Biochemist: The target is an HPt domain-containing protein: MISTQNLEPVRSEYADDEDFAELLEMFAEEIPDRRQRLEAAFADQNIEEVKTLAHQLKGAGGGYGYPDLTVVAARLESACKELDSAAMQTHYEALHAYLARITH

The starting nanobody, numbered sequentially along its chain, is: QVQLQESGGGLVQPGGSLRLSCIASGRARFANSYGWFRQVPGKERTFVSGIGWIGGDTYYVNSVKGRFTISRDRAKNTVYLQMNSLKPEDTAVYYCAAYRALNDETYWGQGTQVTVSS

Modelled complex:
């Protein structure tokens, strides 16, 4: 589902349901700020903040119809819990790229 | 500023029914799940029922299964709790809650009293 070279926009599984349009638009509009905060925390080596942001994104993914967001965010959260620097770099890059693709 | 407003509580005899409503406004409208909790004076607030807003999955504590039904009206940003076969032990203040996973935040209503007494 997730590709290392996929730059295509990702829409929610529920994107075509008008009842959810405002909710999904609000969610997508908050993502650039989260992406910037994740980037800053990672650059500062603030592992606790990276873990917190990943945890929140993991929790939000399924609830807003982005199951792949949950997968990618969970991998980064786990890497932070284990203090696995190589995994943190790999999964940070994946999550950071994925967040740029979220749209509504 | 009130982002969840409960209504529908009251006094009812054992075996009776009540329907609670919870209207979401402001940022609570963007929650991914909603639920009902209840609190008896001097005790902790406890989970009663929950619903995933988009997916519609429902959850109940065992003591209310078969008697209570949670539902939603997506167009009105409203969650309902239909309470049937009410018992004196259901007497409590019932709180609506909304959860936004993105900020790990819970919004609470002001509560509505349900009293089951003969």
């Amino acid at each position: 589902m997730i590709s290392t070279q996929n730059l295509e926009p990702v829409r929610s599984e529920y994107a075509d349901d008008e009842d959810f349009a405002e909710l999904l638009e609000m969610f997508a509009e908050e993502i650039p700020d989260r992406r910037q905060r994740l980037e800053a925390a990672f650059a500062d080596q603030n592992i606790e903040e990276v873990k917190t942001l990943a945890h929140q994104l993991k929790g939000a993914g399924g609830g807003y119809g982005y199951p792949d967001l949950t997968v990618v965010a969970a991998r980064l959260e786990s890497a932070c819990k284990e203090l696995d620097s190589a995994a943190m770099q790999t999964h940070y890059e994946a999550l950071h790229a994925y967040l740029a693709r979220i749209t509504h | 500023q009130v982002q969840l407003q409960e209504s529908g509580g009251g006094l009812v005899q054992p075996g009776g029914s009540l329907r609670l409503s919870c209207i979401a406004s402001g940022r609570a409208r963007f929650a991914n799940s909603y639920g009902w909790f209840r609190q008896v004076p001097g005790k902790e607030r406890t989970f009663v029922s929950g619903i995933g807003w988009i997916g519609g999955d429902t959850y109940y504590v065992n003591s209310v299964k078969g008697r209570f039904t949670i539902s939603r009206d997506r167009a009105k940003n409203t969650v309902y709790l239909q309470m049937n076969s009410l018992k004196p032990e259901d007497t409590a203040v019932y709180y609506c809650a909304a959860y936004r996973a993105l900020n790990d935040e819970t919004y609470w209503g002001q509560g509505t009293q349900v009293t089951v007494s003969s």

Structural biologist: All structures and outcomes here are computed, with nothing measured in a laboratory.

Biochemist: What do the nanobody substitutions F30G, N32T and D57N do in round one?

Structural biologist: F30 rests against target E22, L23 and M26, and its backbone hydrogen-bonds to target Y64. N32 meets target G63 and Y64, while D57 has no consistent partner. The variant is predicted to bind far more weakly and cannot be placed reliably. Losing the ring may matter, but the substitutions cannot be separated.

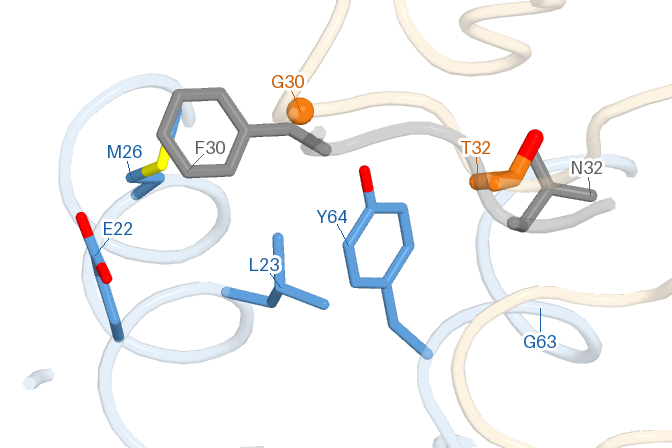
F30G and N32T near target E22, L23, M26, G63 and Y64, with old side chains gray, new ones orange and target residues blue. These views use one predicted model apiece and draw its polar contacts as dashes; the discussion ignores those that don't recur across predictions.

Biochemist: What about R29Y with F30A?

Structural biologist: R29, beside F30 in CDR1, forms a salt bridge with target E22. The pair is expected to hurt. No dependable binding geometry emerges; the lost charge, the smaller nonpolar surface or both could be responsible.

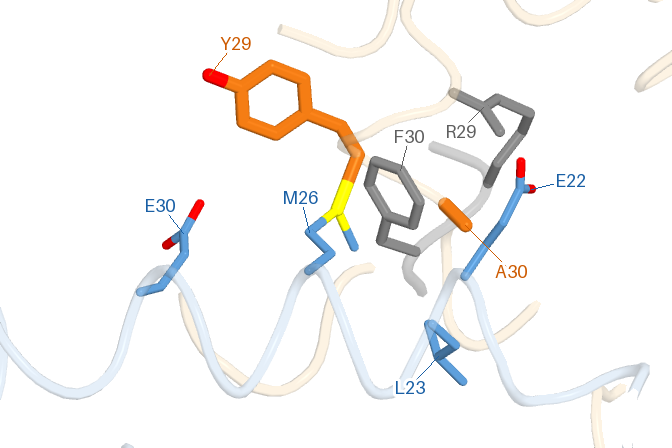
R29Y and F30A near target E22, L23 and M26.

Biochemist: And R100S with L102F, in CDR3?

Structural biologist: R100 pairs with target E30. L102 nestles among target F27, E30, R34 and A60, its backbone hydrogen-bonding to that arginine. The calculation strongly disfavors this variant and leaves its contacts uncertain. Serine cannot keep the salt bridge, and phenylalanine may crowd the target's helices.

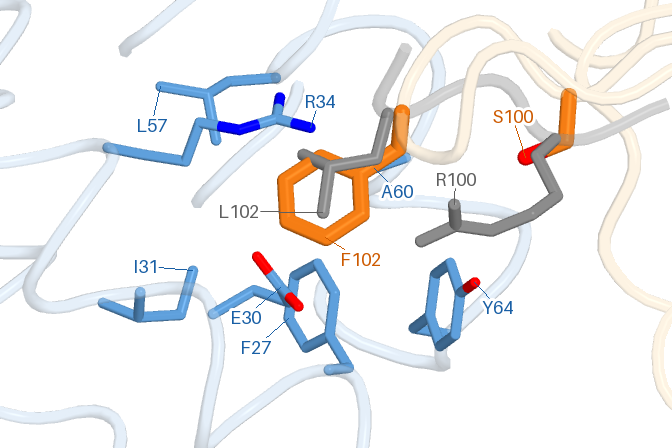
R100S and L102F near target F27, E30, R34 and A60.

Biochemist: How does F30L fare alone?

Structural biologist: Replacing the ring that lies against target E22, L23 and M26 is expected to give a weaker binder. Its placement is unclear, but leucine perhaps covers that helix less well in this version of the loop.

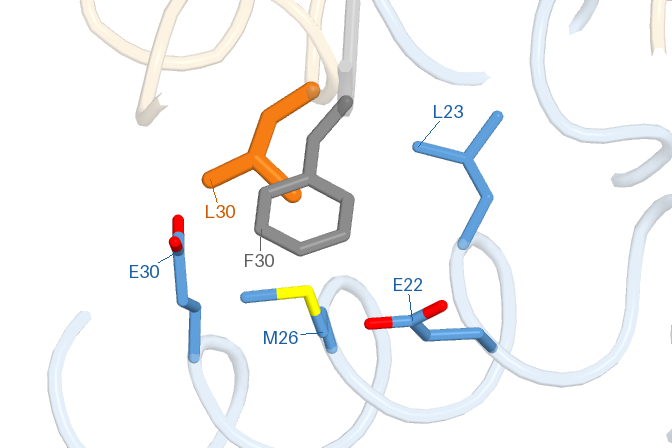
F30L near target E22, L23 and M26.

Biochemist: What happens with A31M and A101M?

Structural biologist: A31 only grazes target L23 and Y64, whereas A101 sits against target G59 and A60. The variant is predicted to bind more weakly. Its contacts are unresolved, though methionine may be too long where alanine approaches a helix so closely.

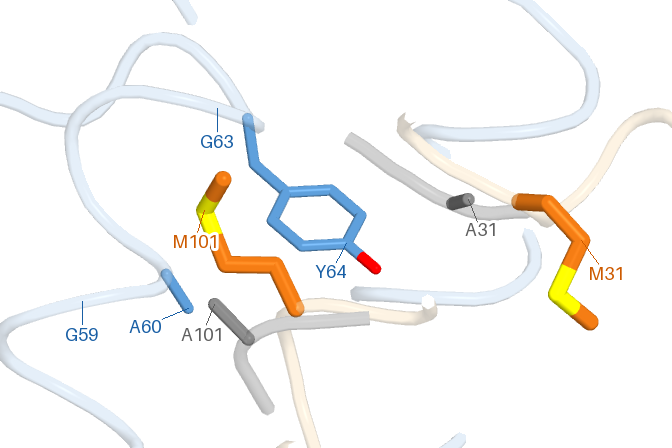
A31M and A101M near target G59, A60 and Y64.

Biochemist: And R100I with A101E?

Structural biologist: These replace the arginine paired with target E30 and the alanine against target G59 and A60. They are expected to hurt badly. With no trustworthy complex, I can only infer that removing a positive charge and adding a negative one suits this acidic neighborhood poorly.

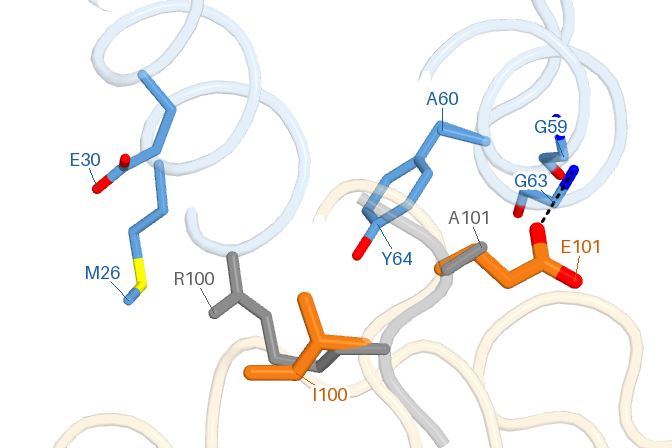
R100I and A101E near target E30, G59 and A60.

Biochemist: What does F30N do?

Structural biologist: It puts a polar amide where the ring meets target E22, L23 and M26, and is strongly disfavored by the calculation. The new arrangement is uncertain, but asparagine probably matches this largely nonpolar patch less well than phenylalanine or leucine. The starting design remains the current lead.

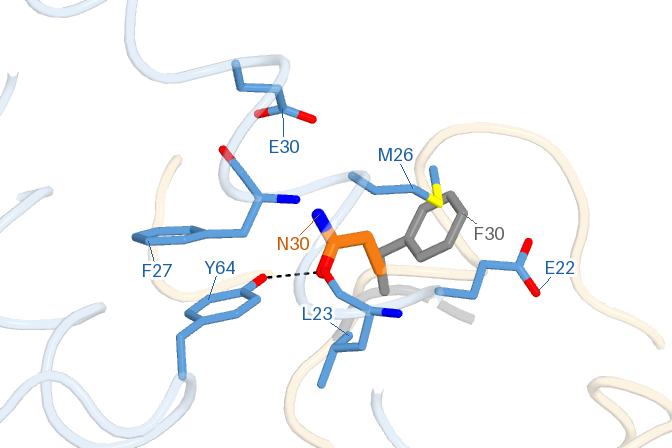
F30N near target E22, L23, M26 and Y64.

Biochemist: How about G55N, in CDR2?

Structural biologist: G55 just brushes target Y14. This variant is predicted to bind more tightly and becomes the current lead. N55 makes only glancing contact with target Y14 and G62, so the contacts do not explain the gain.

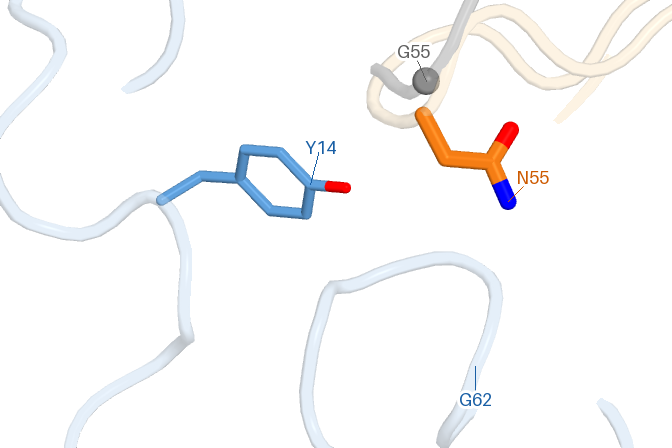
G55N near target Y14 and G62.

Biochemist: With G55N carried forward, what does L102Y do?

Structural biologist: In the current lead, L102 fits among target F27, E30, R34, L57 and A60. The tyrosine variant is expected to be a much weaker binder. It has no reliable placement; a bulky ring with a hydroxyl probably fits leucine's niche poorly.

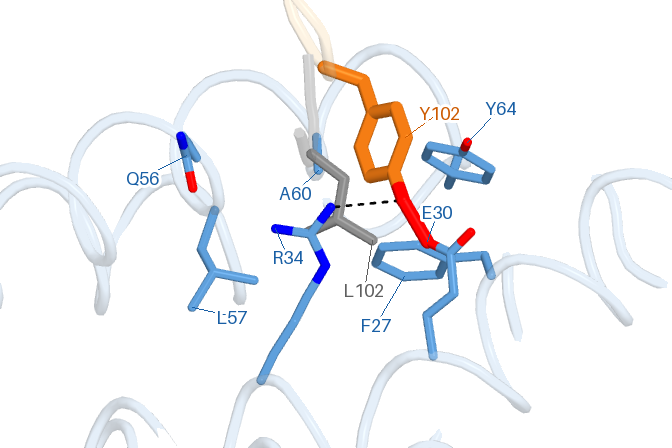
L102Y near target F27, E30, R34, L57 and A60.

Biochemist: What about F30A, N32Y and I54V together?

Structural biologist: F30 and N32 have their original contacts, and I54 lies against target Y14, F20, L23 and Y64. The combination is expected to hurt greatly, and its geometry is unresolved. Trimming two hydrophobic side chains may cost packing, or the added tyrosine may intrude.

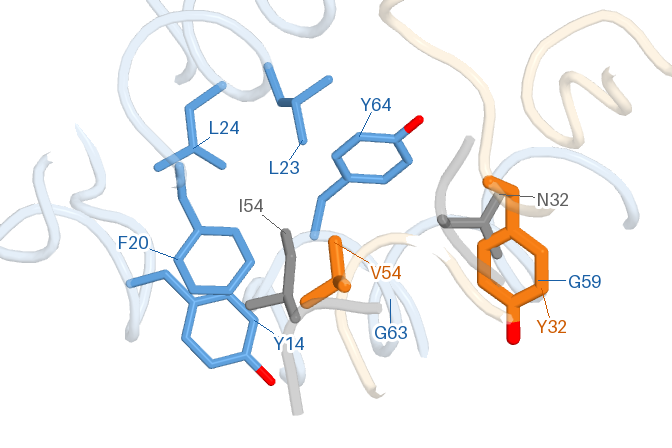
I54V and N32Y near target Y14, F20, L23, G63 and Y64.

Biochemist: And W53L with I54P?

Structural biologist: W53 leans on target F20, part of the hydrophobic patch that I54 occupies. The calculation heavily disfavors the pair and offers no convincing complex. Leucine provides less surface than tryptophan, and proline could distort CDR2.

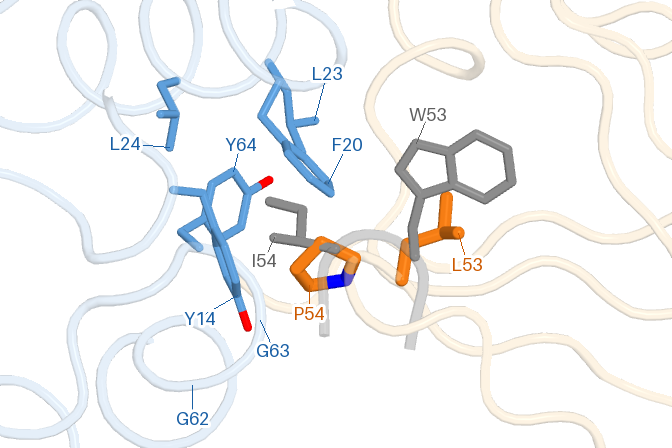
W53L and I54P near target Y14, F20, L23 and Y64.

Biochemist: How do F30G and N32T fare on the current lead?

Structural biologist: The old residues touch target E22, L23, M26, G63 and Y64. Binding is predicted to be far weaker, with no clear placement. This echoes round one without D57N, suggesting that the CDR1 pair is damaging enough by itself.

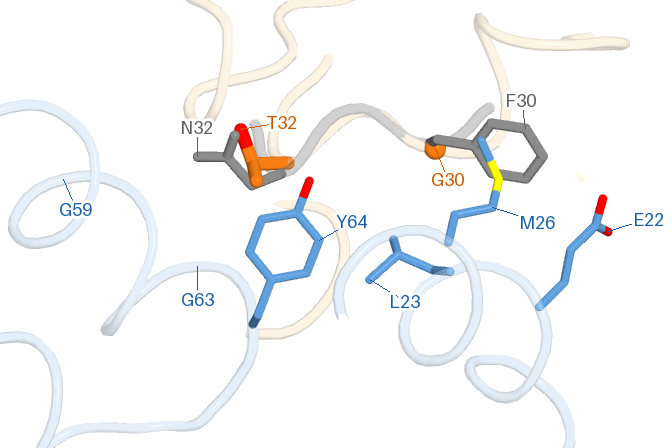
F30G and N32T near target E22, L23, M26, G63 and Y64.

Biochemist: What happens with I54M and N103R?

Structural biologist: I54 contacts target Y14, F20, L23 and Y64, while N103 skims target R34 and Q56. This is expected to be a much stronger binder and becomes the current lead. M54 keeps isoleucine's partners and also reaches target L24. R103 forms a salt bridge with target E30, although it approaches the positive target residues R34 and R37, and binder L102 loses its backbone hydrogen bond. Added packing, charge pairing or both plausibly outweigh those costs.

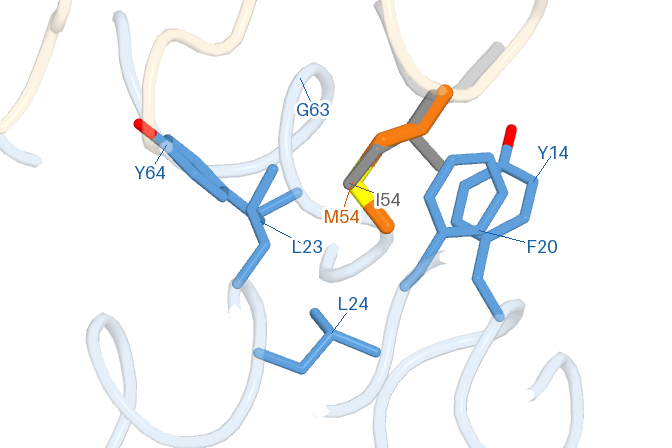
I54M near target Y14, F20, L23, L24 and Y64.

Biochemist: From there, what about N55W with A101M?

Structural biologist: N55 lightly touches target Y14, and A101 adjoins target G59 and A60. The pair is expected to hurt substantially. The new contacts are uncertain, and either larger side chain might lack room. A101M appears in two disfavored variants, but never alone.

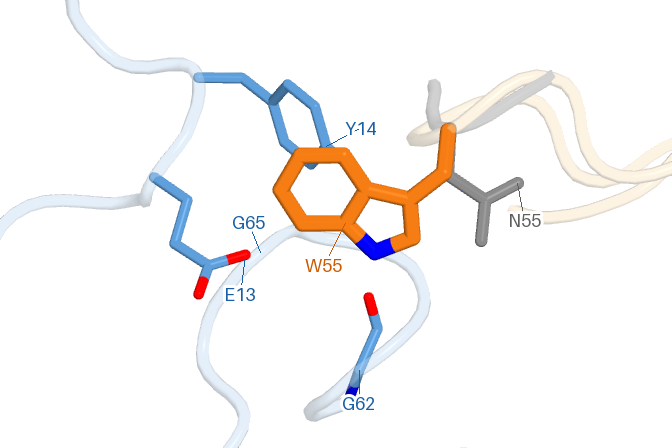
N55W, overlaid on the earlier design's pose, near target E13, Y14, G62 and G65.

Biochemist: And M54F with R103N?

Structural biologist: M54 occupies the hydrophobic patch around target F20, and R103 pairs with target E30. The variant is predicted to bind much more weakly. F54 touches the same residues as methionine, while N103 and the binder's L102 backbone hydrogen-bond to target R34. Those bonds may not repay the lost salt bridge, or the rigid ring may fit less comfortably.

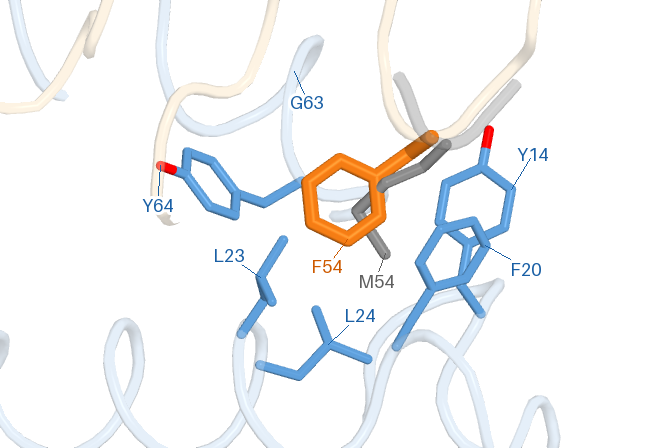
M54F near target Y14, F20, L23, L24 and Y64.

Biochemist: What do F30L, N32D and D104S do together?

Structural biologist: F30 still covers target E22, L23 and M26, N32 meets target G63 and Y64, and D104 rests on target Q56. The combination is expected to help and becomes the current lead. L30 keeps only the contact with target M26 and the backbone bond to target Y64. D32 retains asparagine's partners, and S104 hydrogen-bonds to target Q56. Since F30L alone is disfavored in the starting design, its companions or the intervening substitutions may compensate.

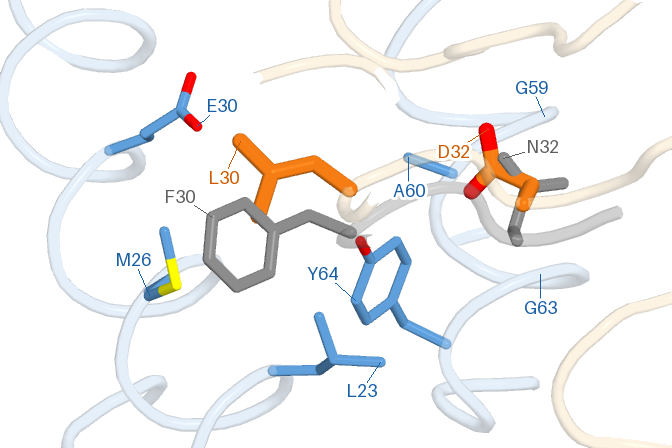
F30L and N32D near target L23, M26, G63 and Y64.

Biochemist: Which design comes out best overall?

Structural biologist: That one, carrying F30L, N32D, I54M, G55N, N103R and D104S. It has a confidently modelled interface and is predicted to bind far more tightly than the start.

Its sequence is: QVQLQESGGGLVQPGGSLRLSCIASGRARLADSYGWFRQVPGKERTFVSGIGWMNGDTYYVNSVKGRFTISRDRAKNTVYLQMNSLKPEDTAVYYCAAYRALRSETYWGQGTQVTVSS

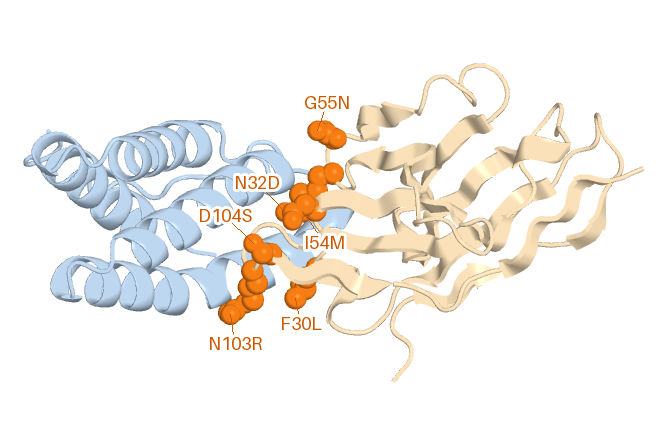
The final complex, with the target pale blue, the binder pale orange and side chains differing from the start as orange spheres.

Biochemist: So what does this target want from a binder?

Structural biologist: The predictions favor nonaromatic hydrophobic side chains at two places: binder M54 against target Y14, F20, L23, L24 and Y64, and binder L102 beside target F27 and A60. Around them, arginines meet acidic target residues: R29 pairs with E22, R100 with E30, and R103 with E30 and D33. Framework R74, never varied, pairs with target D17 and D19.

The favored binder also keeps a small A101 against target G59, has asparagine at 55, and places polar D32 and S104 by target Y64 and Q56 respectively. Position 30 appears to need a sizable hydrophobic residue, with leucine favored only in combination.

The calculation disfavors asparagine at 30 and tyrosine at 102 directly. Less certainly, because they come with other substitutions, it argues against tiny residues at 30, proline or phenylalanine at 54, tryptophan at 55, bulk or negative charge at 101, and removing the interface arginines.